# Fitting a nanobody to a bacterial auxin-binding protein

A surface made of loops and short stretches of strand poses a mixed chemical problem. At this site on an auxin-binding protein from a Gammaproteobacteria bacterium, arginines and a glutamate lay among polar groups and a few nonpolar side chains. A binder had to pay for stripping water from the charged and polar groups while finding enough surface to fit closely. Every structure and binding outcome described here was computed, not measured.

The target sequence: MFLMNPAAGDAAETSDGSTPVDSEQGLFKVSYRSSLEPIVINEMHEWVLHVSTPDGQAVDDASISIAGGMPAHNHGLPTNPQVTENLGNGSYRVEGLRFHMRGDWEIVIDISAGEQADRVRIAIRL

The starting binder, a 118-residue nanobody: QVQLVETGGGLVQPGGSLKLSCAASGSISSFGYLGWYRQAPGKQRELVATMQNGVPYISEDSVKGRFTISRDNAKNTVYLQMNSLKPEDTAVYYCNAIGPGPRAKDYWGQGTQVTVSS

Backbone model:
Amino acid sequence: MFLMNPAAGDAAETSDGSTPVDSEQGLFKVSYRSSLEPIVINEMHEWVLHVSTPDGQAVDDASISIAGGMPAHNHGLPTNPQVTENLGNGSYRVEGLRFHMRGDWEIVIDISAGEQADRVRIAIRL
Amino acid sequence: QVQLVETGGGLVQPGGSLKLSCAASGSISSFGYLGWYRQAPGKQRELVATMQNGVPYISEDSVKGRFTISRDNAKNTVYLQMNSLKPEDTAVYYCNAIGPGPRAKDYWGQGTQVTVSS
Repeated sequence: MFLMNPAAGDAAETSDGSTPVDSEQGLFKVSYRSSLEPIVINEMHEWVLHVSTPDGQAVDDASISIAGGMPAHNHGLPTNPQVTENLGNGSYRVEGLRFHMRGDWEIVIDISAGEQADRVRIAIRL
Repeated sequence: QVQLVETGGGLVQPGGSLKLSCAASGSISSFGYLGWYRQAPGKQRELVATMQNGVPYISEDSVKGRFTISRDNAKNTVYLQMNSLKPEDTAVYYCNAIGPGPRAKDYWGQGTQVTVSS
């Protein structure tokens, strides 16, 4: 059996997403938890997103869209990830994550709640 | 449930050509992602070519200009045309398909062996 050089070799240096990231206009804070630790290519998995206001209040009424791409390769995820469940307390299940190549990915999350709308960009290095 | 079966592999001399087929047991017309991967002995599985939302993509490295992905929806089949084959193309080639929606299934074939050797 070979010395393992797993597909997820570079992902181990990236934050697991537990530290919230501010949205671009500062309207929301977003963190995530991946069902794969670490994230590996070619494996279908899910995230749980947590969305809060800047002062820490859970955002339970968000409409969330997710897209992903590789800026260097001008193409996106092989799947169409979507929120499939509102878990309450600001948490949302996103199904359909699958990264099909190594490299630098950018996940773009658009959040709308009430009359507020904002965007988070999450860097994933695989 | 869709099953994928790859055919068309075999032994070929350097410089030769092969056309791999991936027959699906059901309709693939609505699938947004179709791909070919390969795994050489002792290496990780790597992407060779995709067709994503009708747009083909070929891996930049050693296969650019030599391999072409296509599909025939009437036959529920995805193809990989492989030209100017080199010994480093020796691998098991796998077909991959992902259905629509967030709960889409990730379908893989069992693979077909391609051996490029004089």

Numbering runs sequentially along each chain and follows no antibody scheme. The binder's three variable loops are CDR1, CDR2 and CDR3, and mutations always refer to the binder.

In the starting model, the target's Arg98 was surrounded by the binder's Tyr37, Asn96, Ile98 and Asp106. CDR3 also reached the strands carrying target Thr84 and Glu95, while CDR1 and CDR2 lay near target Pro78.

## Trial 1: Gly101→Pro

Relative to the starting design, Gly101→Pro in CDR3 was predicted to bind worse. The glycine had only grazed target Asn80, and the variant could not be placed reliably on the target. Proline restricts backbone angles and has no amide hydrogen, so it may have disturbed the shape of the loop.

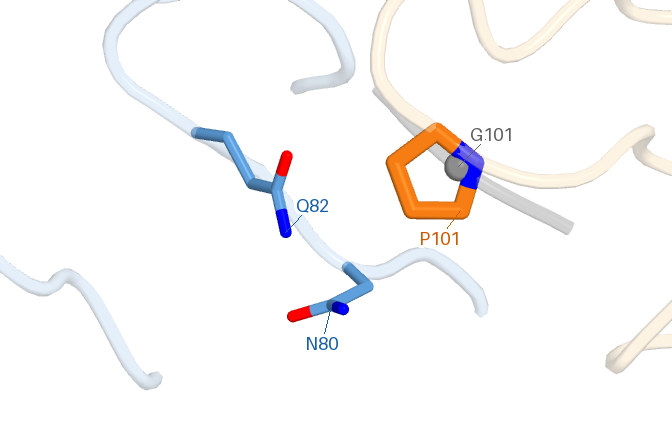
Gly101→Pro near target Asn80 and Gln82, with the old side chain gray, the new one orange and target residues blue, as in all the close-ups. Throughout, dashed lines are the polar contacts of just the one model drawn; only those that persist from model to model count as bonds in the text.

## Trial 2: Asn96→Thr and Pro102→Leu

Following Asn96→Thr and Pro102→Leu, both in CDR3, the complex showed impaired predicted binding. Asn96 had hydrogen-bonded to target Arg98. Pro102 had rested against target Gln82 and Thr84 and shared a backbone hydrogen bond with target Gly96. No dependable binding geometry emerged for the variant. Threonine's shorter reach or the loss of proline's rigidity could have been responsible.

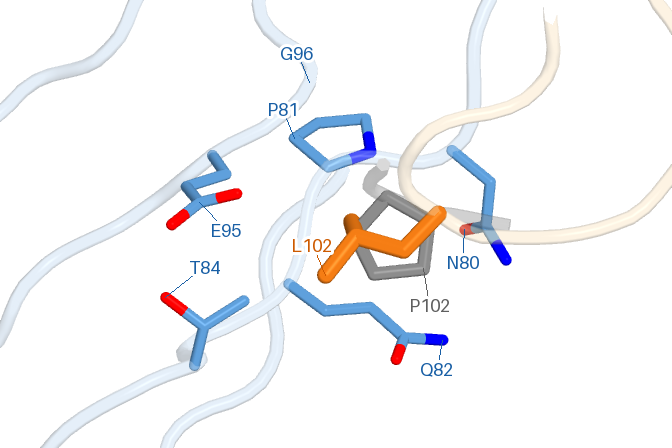
Pro102→Leu among target residues including Gln82, Thr84 and Gly96.

## Trial 3: Pro102→Phe and Arg103→Asn

Pro102→Phe with Arg103→Asn likely made the nanobody a looser binder than the best design so far. Arg103, next to the proline in CDR3, had lain against target Thr84 and Glu95 and formed a salt bridge with the glutamate. Asparagine could not supply that charge, and phenylalanine demanded more room than proline. The variant's position was uncertain, and neither mutation could be singled out.

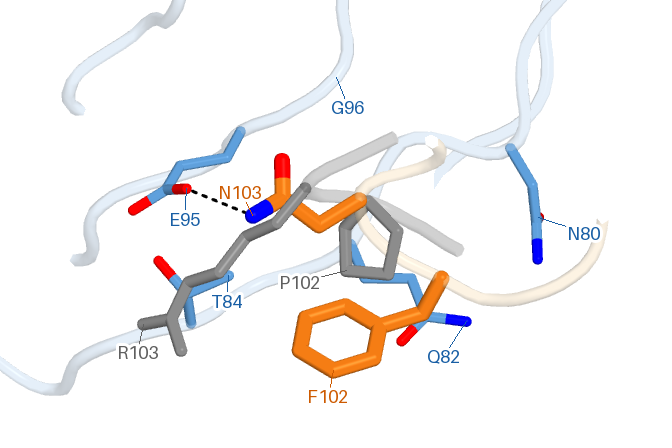
Pro102→Phe and Arg103→Asn near target Gln82, Thr84, Glu95 and Gly96.

## Trial 4: Tyr57→Pro and Ile98→Met

The binder was changed by Tyr57→Pro in CDR2 and Ile98→Met in CDR3, and its predicted binding was impaired. Tyr57 had leaned on target His75 and Met101, and Ile98 on target Pro78, Thr79 and Arg98. The model gave no trustworthy arrangement afterward. Proline may have distorted CDR2, or flexible methionine may have fitted less well than branched isoleucine.

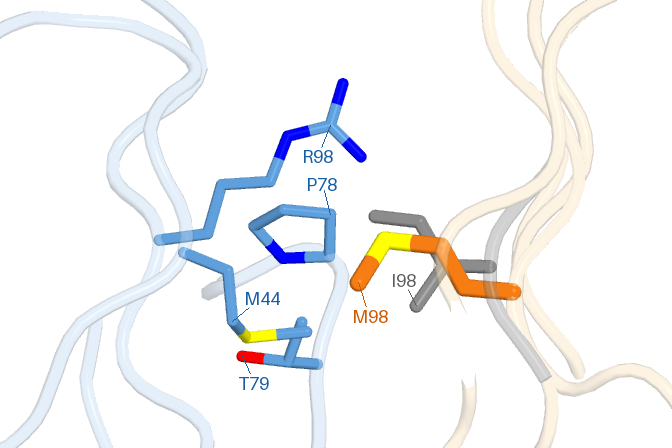
Ile98→Met beside target Met44, Pro78, Thr79 and Arg98.

## Trial 5: Gly101→His and Arg103→Tyr

By the model's reckoning, the variant with Gly101→His and Arg103→Tyr was a weaker binder than the best design so far. Two aromatic rings entered CDR3, one where glycine had skimmed target Asn80 and one in place of the charge paired with target Glu95. With no clear placement to inspect, crowding and the lost salt bridge both remained possible causes.

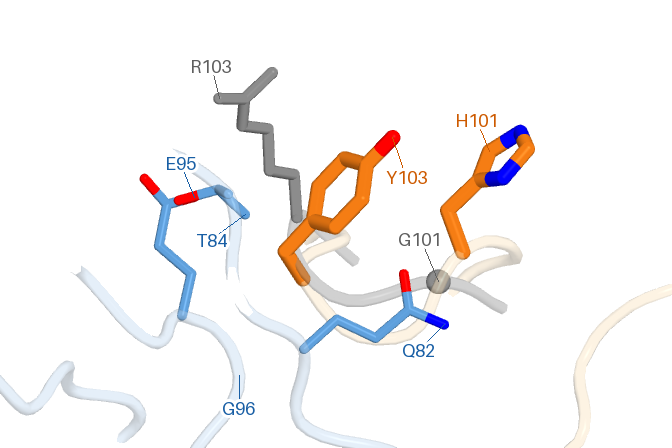
Gly101→His and Arg103→Tyr near target Gln82, Thr84, Glu95 and Gly96.

## Trial 6: Tyr33→Phe and Tyr57→Asp

Tyr33→Phe in CDR1 with Tyr57→Asp in CDR2 was expected to bind about as well as the best design so far. Phe33 kept the tyrosine's contacts with target Pro78 and His100, suggesting that the hydroxyl mattered little. Asp57 gave up the ring's fit against target His75 and Met101 and merely brushed His73 and His75. Unless the two effects canceled, that ring had also contributed little. Neither mutation was kept.

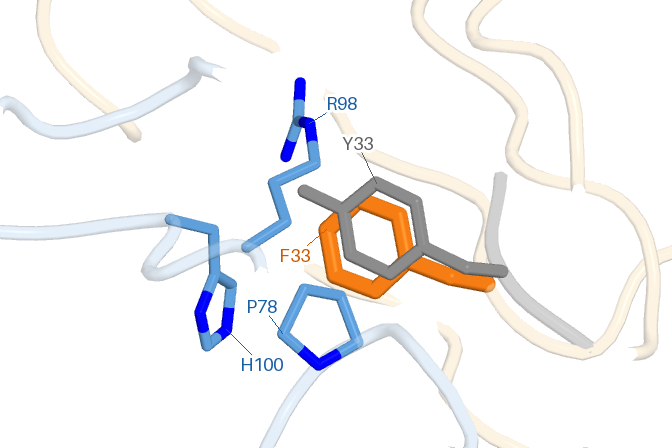
Tyr33→Phe beside target Pro78, Arg98 and His100.

## Trial 7: Arg103→Asp

Following Arg103→Asp alone, the complex showed poorer modelled binding. A long, positive side chain paired with target Glu95 became a short, negative one, and the binder no longer had a well-defined position. Repulsion was a plausible cause, as was losing the arginine's reach to target Thr84 and Glu95.

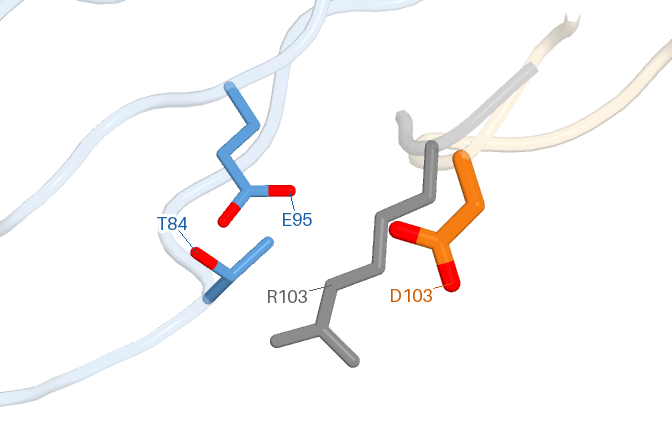
Arg103→Asp near target Thr84 and Glu95.

## Trial 8: Gly101→Glu and Asp106→Pro

Gly101→Glu with Asp106→Pro was predicted to loosen binding relative to the best design so far. Asp106, late in CDR3, had lain against target Arg98 and formed a salt bridge with it. Proline removed that charge and constrained the backbone, while glutamate added a charge near target Asn80. Either could have contributed, and the variant could not be docked with any certainty.

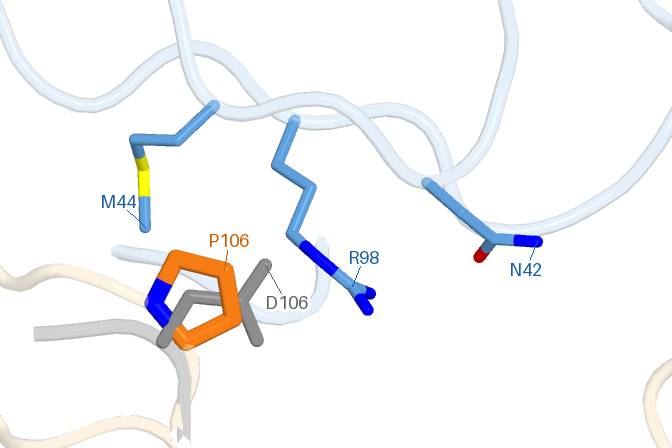
Asp106→Pro near target Asn42, Met44 and Arg98, with the variant laid onto the earlier design's pose.

## Trial 9: Tyr33→Ile and Arg103→Trp

The binder received Tyr33→Ile and Arg103→Trp, and computed binding declined. Isoleucine replaced the ring that had met target Pro78 and His100, and bulky, neutral tryptophan replaced the partner of target Glu95. The resulting complex was too uncertain to interpret. Since replacing Arg103 had already been costly by itself, this pair said little about isoleucine.

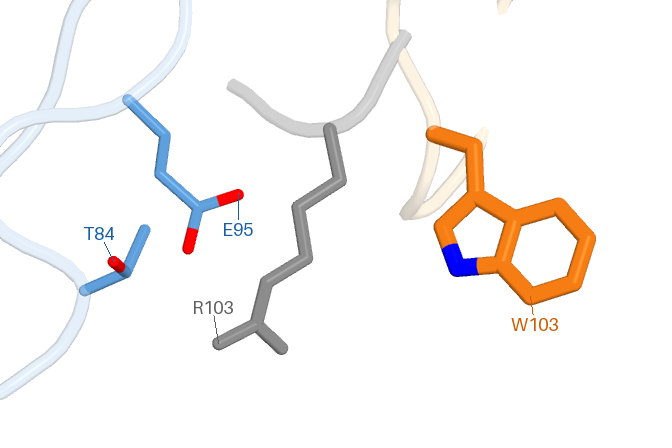
Arg103→Trp near target Thr84 and Glu95, with the variant laid onto the earlier design's pose.

## Trial 10: Thr50→Asn and Tyr57→Ser

By the model's reckoning, Thr50→Asn with Tyr57→Ser, both in CDR2, gave a stronger binder than the best design so far. Thr50 had scarcely reached target His100, whereas Asn50, with its longer amide side chain, hydrogen-bonded to it. Ser57 kept only a faint contact with target His75, and binder Asp106 lost its close fit against target Arg98. The new hydrogen bond was an appealing explanation, but neither mutation was tested alone. Both were carried forward.

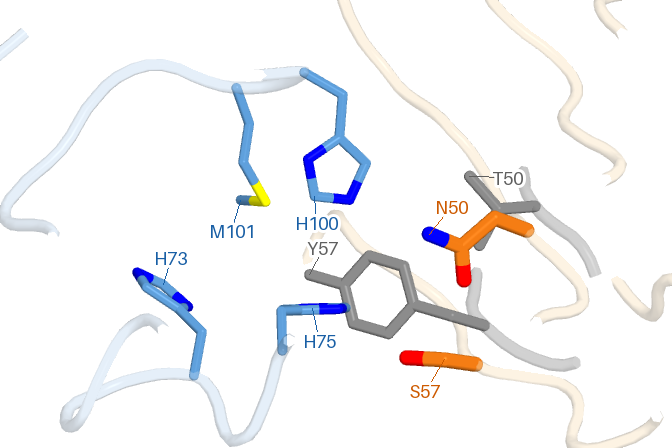
Thr50→Asn and Tyr57→Ser near target His73, His75, His100 and Met101.

## Trial 11: Asn96→Ala and Arg103→Phe

Relative to the new best design so far, Asn96→Ala with Arg103→Phe was predicted to bind far worse. Alanine could not reproduce Asn96's hydrogen bond to target Arg98. Arg103 now lay against target Glu95 without a modelled salt bridge, and phenylalanine offered that acidic neighbor a nonpolar ring. Two charged target residues thus lost polar companions at once, which may explain why no credible complex emerged.

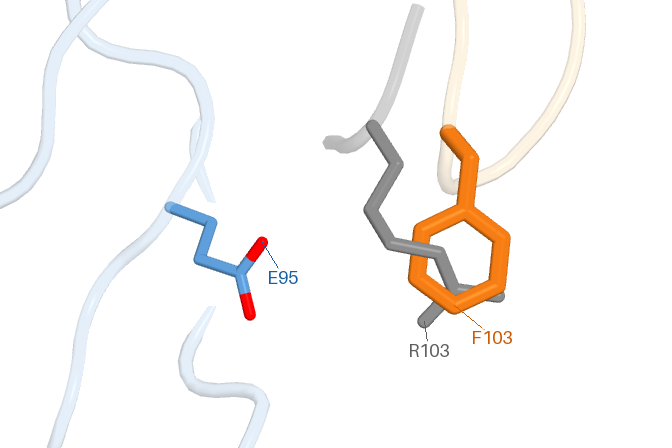
Arg103→Phe near target Glu95, with the variant laid onto the earlier design's pose.

## Trial 12: Gln52→Pro and Ile98→Val

Following Gln52→Pro in CDR2 and Ile98→Val in CDR3, the complex showed severely impaired predicted binding. Gln52 had hydrogen-bonded to the backbone of target Leu77, which proline's side chain cannot do. Valine trimmed a carbon from the side chain touching target Pro78, Thr79 and Arg98. The binder's placement became unreliable, and the two effects could not be separated.

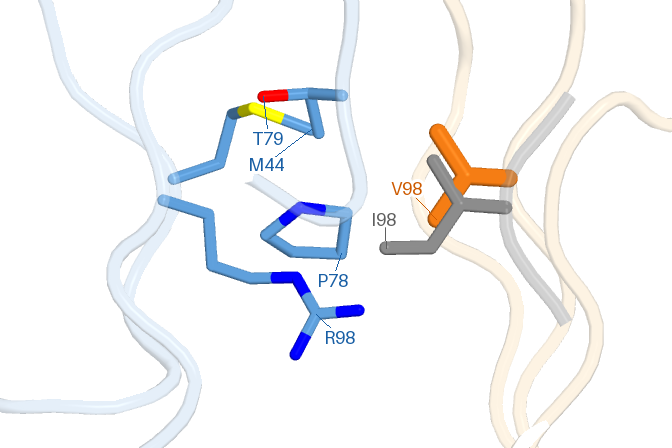
Ile98→Val beside target Met44, Pro78, Thr79 and Arg98.

## Trial 13: Arg103→Ser

Arg103→Ser likely made the nanobody a much looser binder than the best design so far. The arginine had lain along target Glu95, while the serine variant found no convincing position. Serine is small and neutral, so repulsion and crowding were unlikely explanations. Together with the aspartate result, this suggested that arginine itself supplied something useful, probably its length, its positive charge or both.

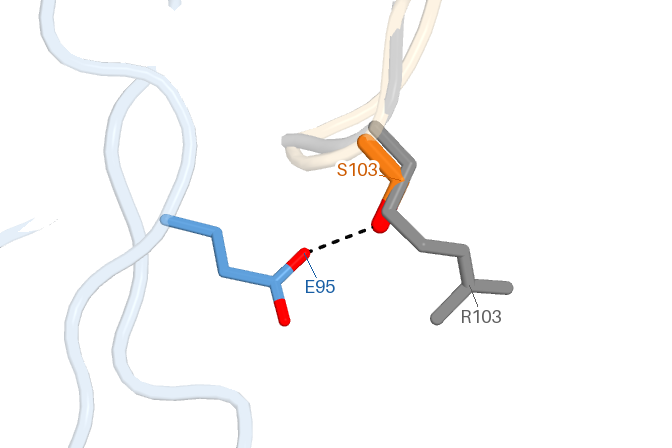
Arg103→Ser near target Glu95.

## Trial 14: Tyr33→Ile and Gly101→Val

The binder was changed by Tyr33→Ile in CDR1 and Gly101→Val in CDR3, and predicted binding was greatly enhanced. The nanobody shifted on the target. Ile33 met target Thr79 instead of Pro78 and His100, and Val101 settled against target Thr84, where glycine had only glanced off Asn80. Both new side chains are compact and nonpolar, plausible partners for a threonine's methyl group.

The shift reached other residues too. Binder Arg45 gained a backbone hydrogen bond to target Asn42, Asn50 bonded to the backbone of target Pro78, and Ile58 came against that proline. Binder Ile98 left target Pro78 and Arg98.

Both mutations were carried forward. The earlier setbacks involving proline, histidine and glutamate at position 101 had evidently not meant that glycine was required.

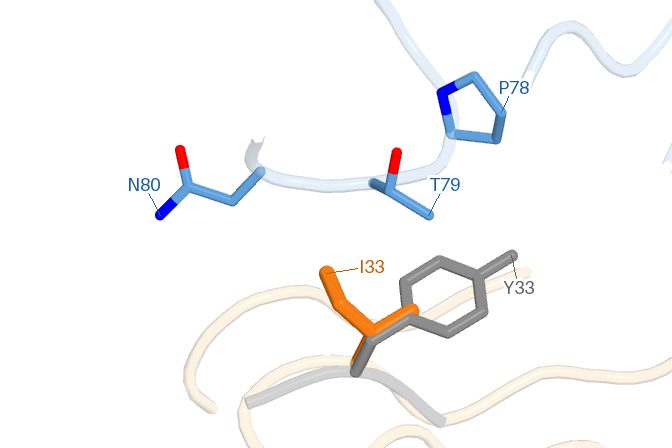
Tyr33→Ile near target Pro78, Thr79 and Asn80, with the old binder laid onto the new pose.

## Trial 15: Arg103→Asn and Ala104→Leu

By the model's reckoning, the variant with Arg103→Asn and Ala104→Leu in CDR3 was a far weaker binder than the best design so far. Both original residues had made backbone hydrogen bonds to target Glu95. Asn103 held no lasting contact, and Leu104 simply rested against the glutamate. Binder Val101 and Pro102 both left target Thr84, the valine moving to Gln82. Side chains can thus apparently position a loop even where its bonds run through the backbone, though either mutation could have displaced it.

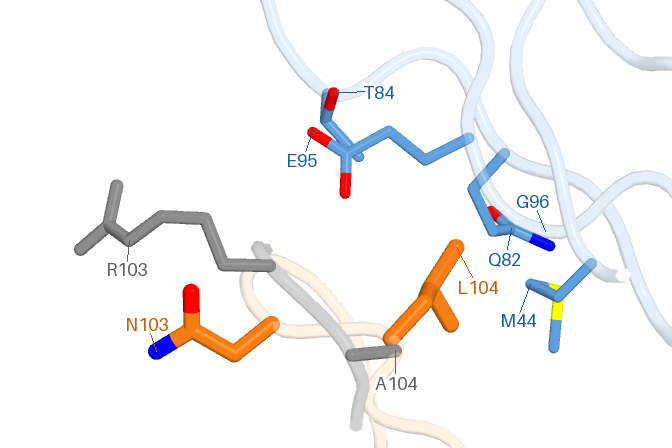
Arg103→Asn and Ala104→Leu near target Met44, Gln82, Thr84, Glu95 and Gly96.

## Trial 16: Ile33→Tyr

Relative to the best design so far, the reversion Ile33→Tyr was predicted to bind far worse. The isoleucine had fitted against target Thr79, and with tyrosine restored the model could not settle on a complex. This isolated the value of Ile33 in the presence of Val101. The starting design had accommodated a ring here, so the shifted arrangement probably had less room for one.

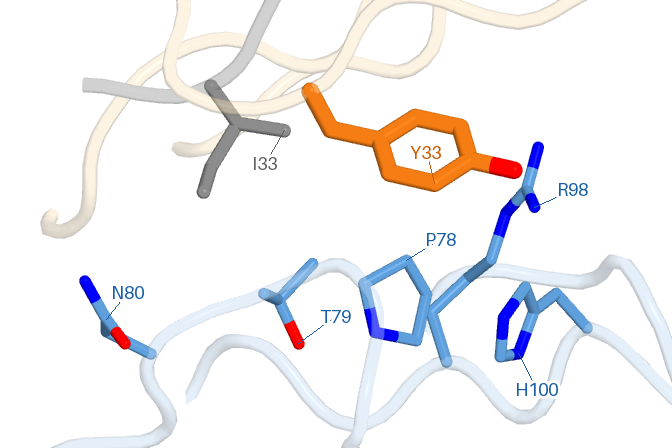
Ile33→Tyr among target Pro78, Thr79, Asn80, Arg98 and His100.

## Trial 17: Ala104→Pro

Following Ala104→Pro in CDR3, the complex showed improved predicted binding. Alanine's backbone hydrogen bond to target Glu95 gave way to close contact between the proline ring and target Met44 and Glu95, while binder Arg103 kept its own backbone bond to the glutamate. Nonpolar contact with the methionine, perhaps helped by a stiffer loop, apparently outweighed the lost bond. The mutation was kept.

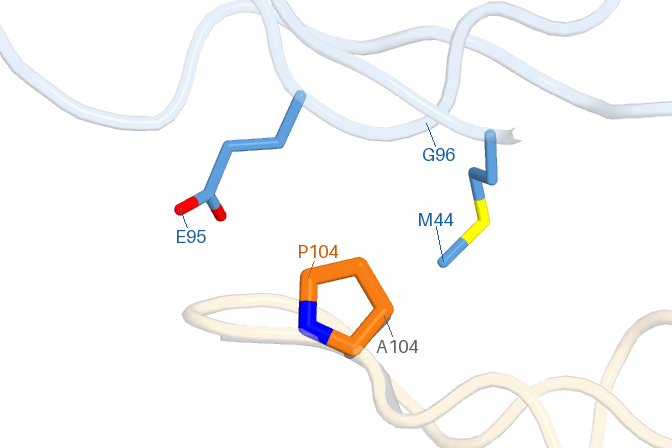
Ala104→Pro beside target Met44, Glu95 and Gly96.

## What this target wants from a binder

The best design overall carried Tyr33→Ile, Thr50→Asn, Tyr57→Ser, Gly101→Val and Ala104→Pro. It was predicted to bind far better than the start, and its interface was modelled with confidence.

The final sequence: QVQLVETGGGLVQPGGSLKLSCAASGSISSFGILGWYRQAPGKQRELVANMQNGVPSISEDSVKGRFTISRDNAKNTVYLQMNSLKPEDTAVYYCNAIGPVPRPKDYWGQGTQVTVSS

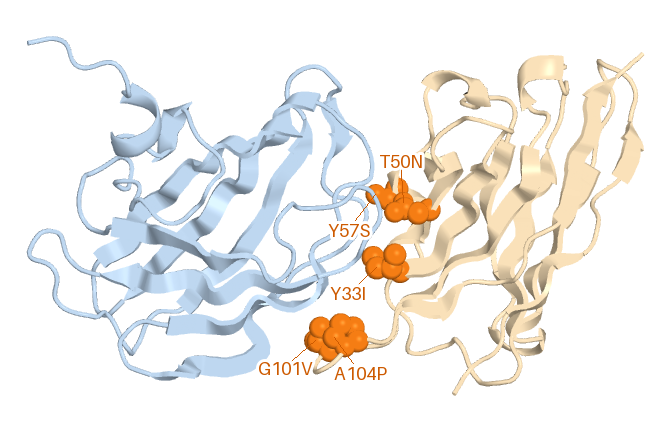
The whole final complex, with the target pale blue, the binder pale orange and the side chains that differ from the start shown as orange spheres.

The predictions favor polar partners around target Arg98: hydrogen bonds from binder Tyr37 and Asn96, and a salt bridge from Asp106. They also favor the amide side chains of binder Asn50 and Gln52, which reached the target backbone at Pro78 and Leu77. None of these positions was mutated alone, so their individual worth remained uncertain.

Around those bonds, the predictions favor compact nonpolar side chains: binder Ile33 against target Thr79, Val101 and Pro102 against Thr84, and Ile98 and Pro104 against Met44. Single mutations supported Ile33 and Pro104 most directly. Binder Leu47 and Ile58 added contacts with target His100 and Pro78, while position 57 seemed not to need a ring.

Above all, the predictions favor keeping binder Arg103 beside target Glu95, since every variant lacking it fared worse, even though its final contact ran through the backbone. They argue against tyrosine at position 33 once Val101 is present, and against using proline indiscriminately. It helped at position 104, but predicted binding fell with proline at 101 and in the paired mutations that placed it at 52, 57 or 106.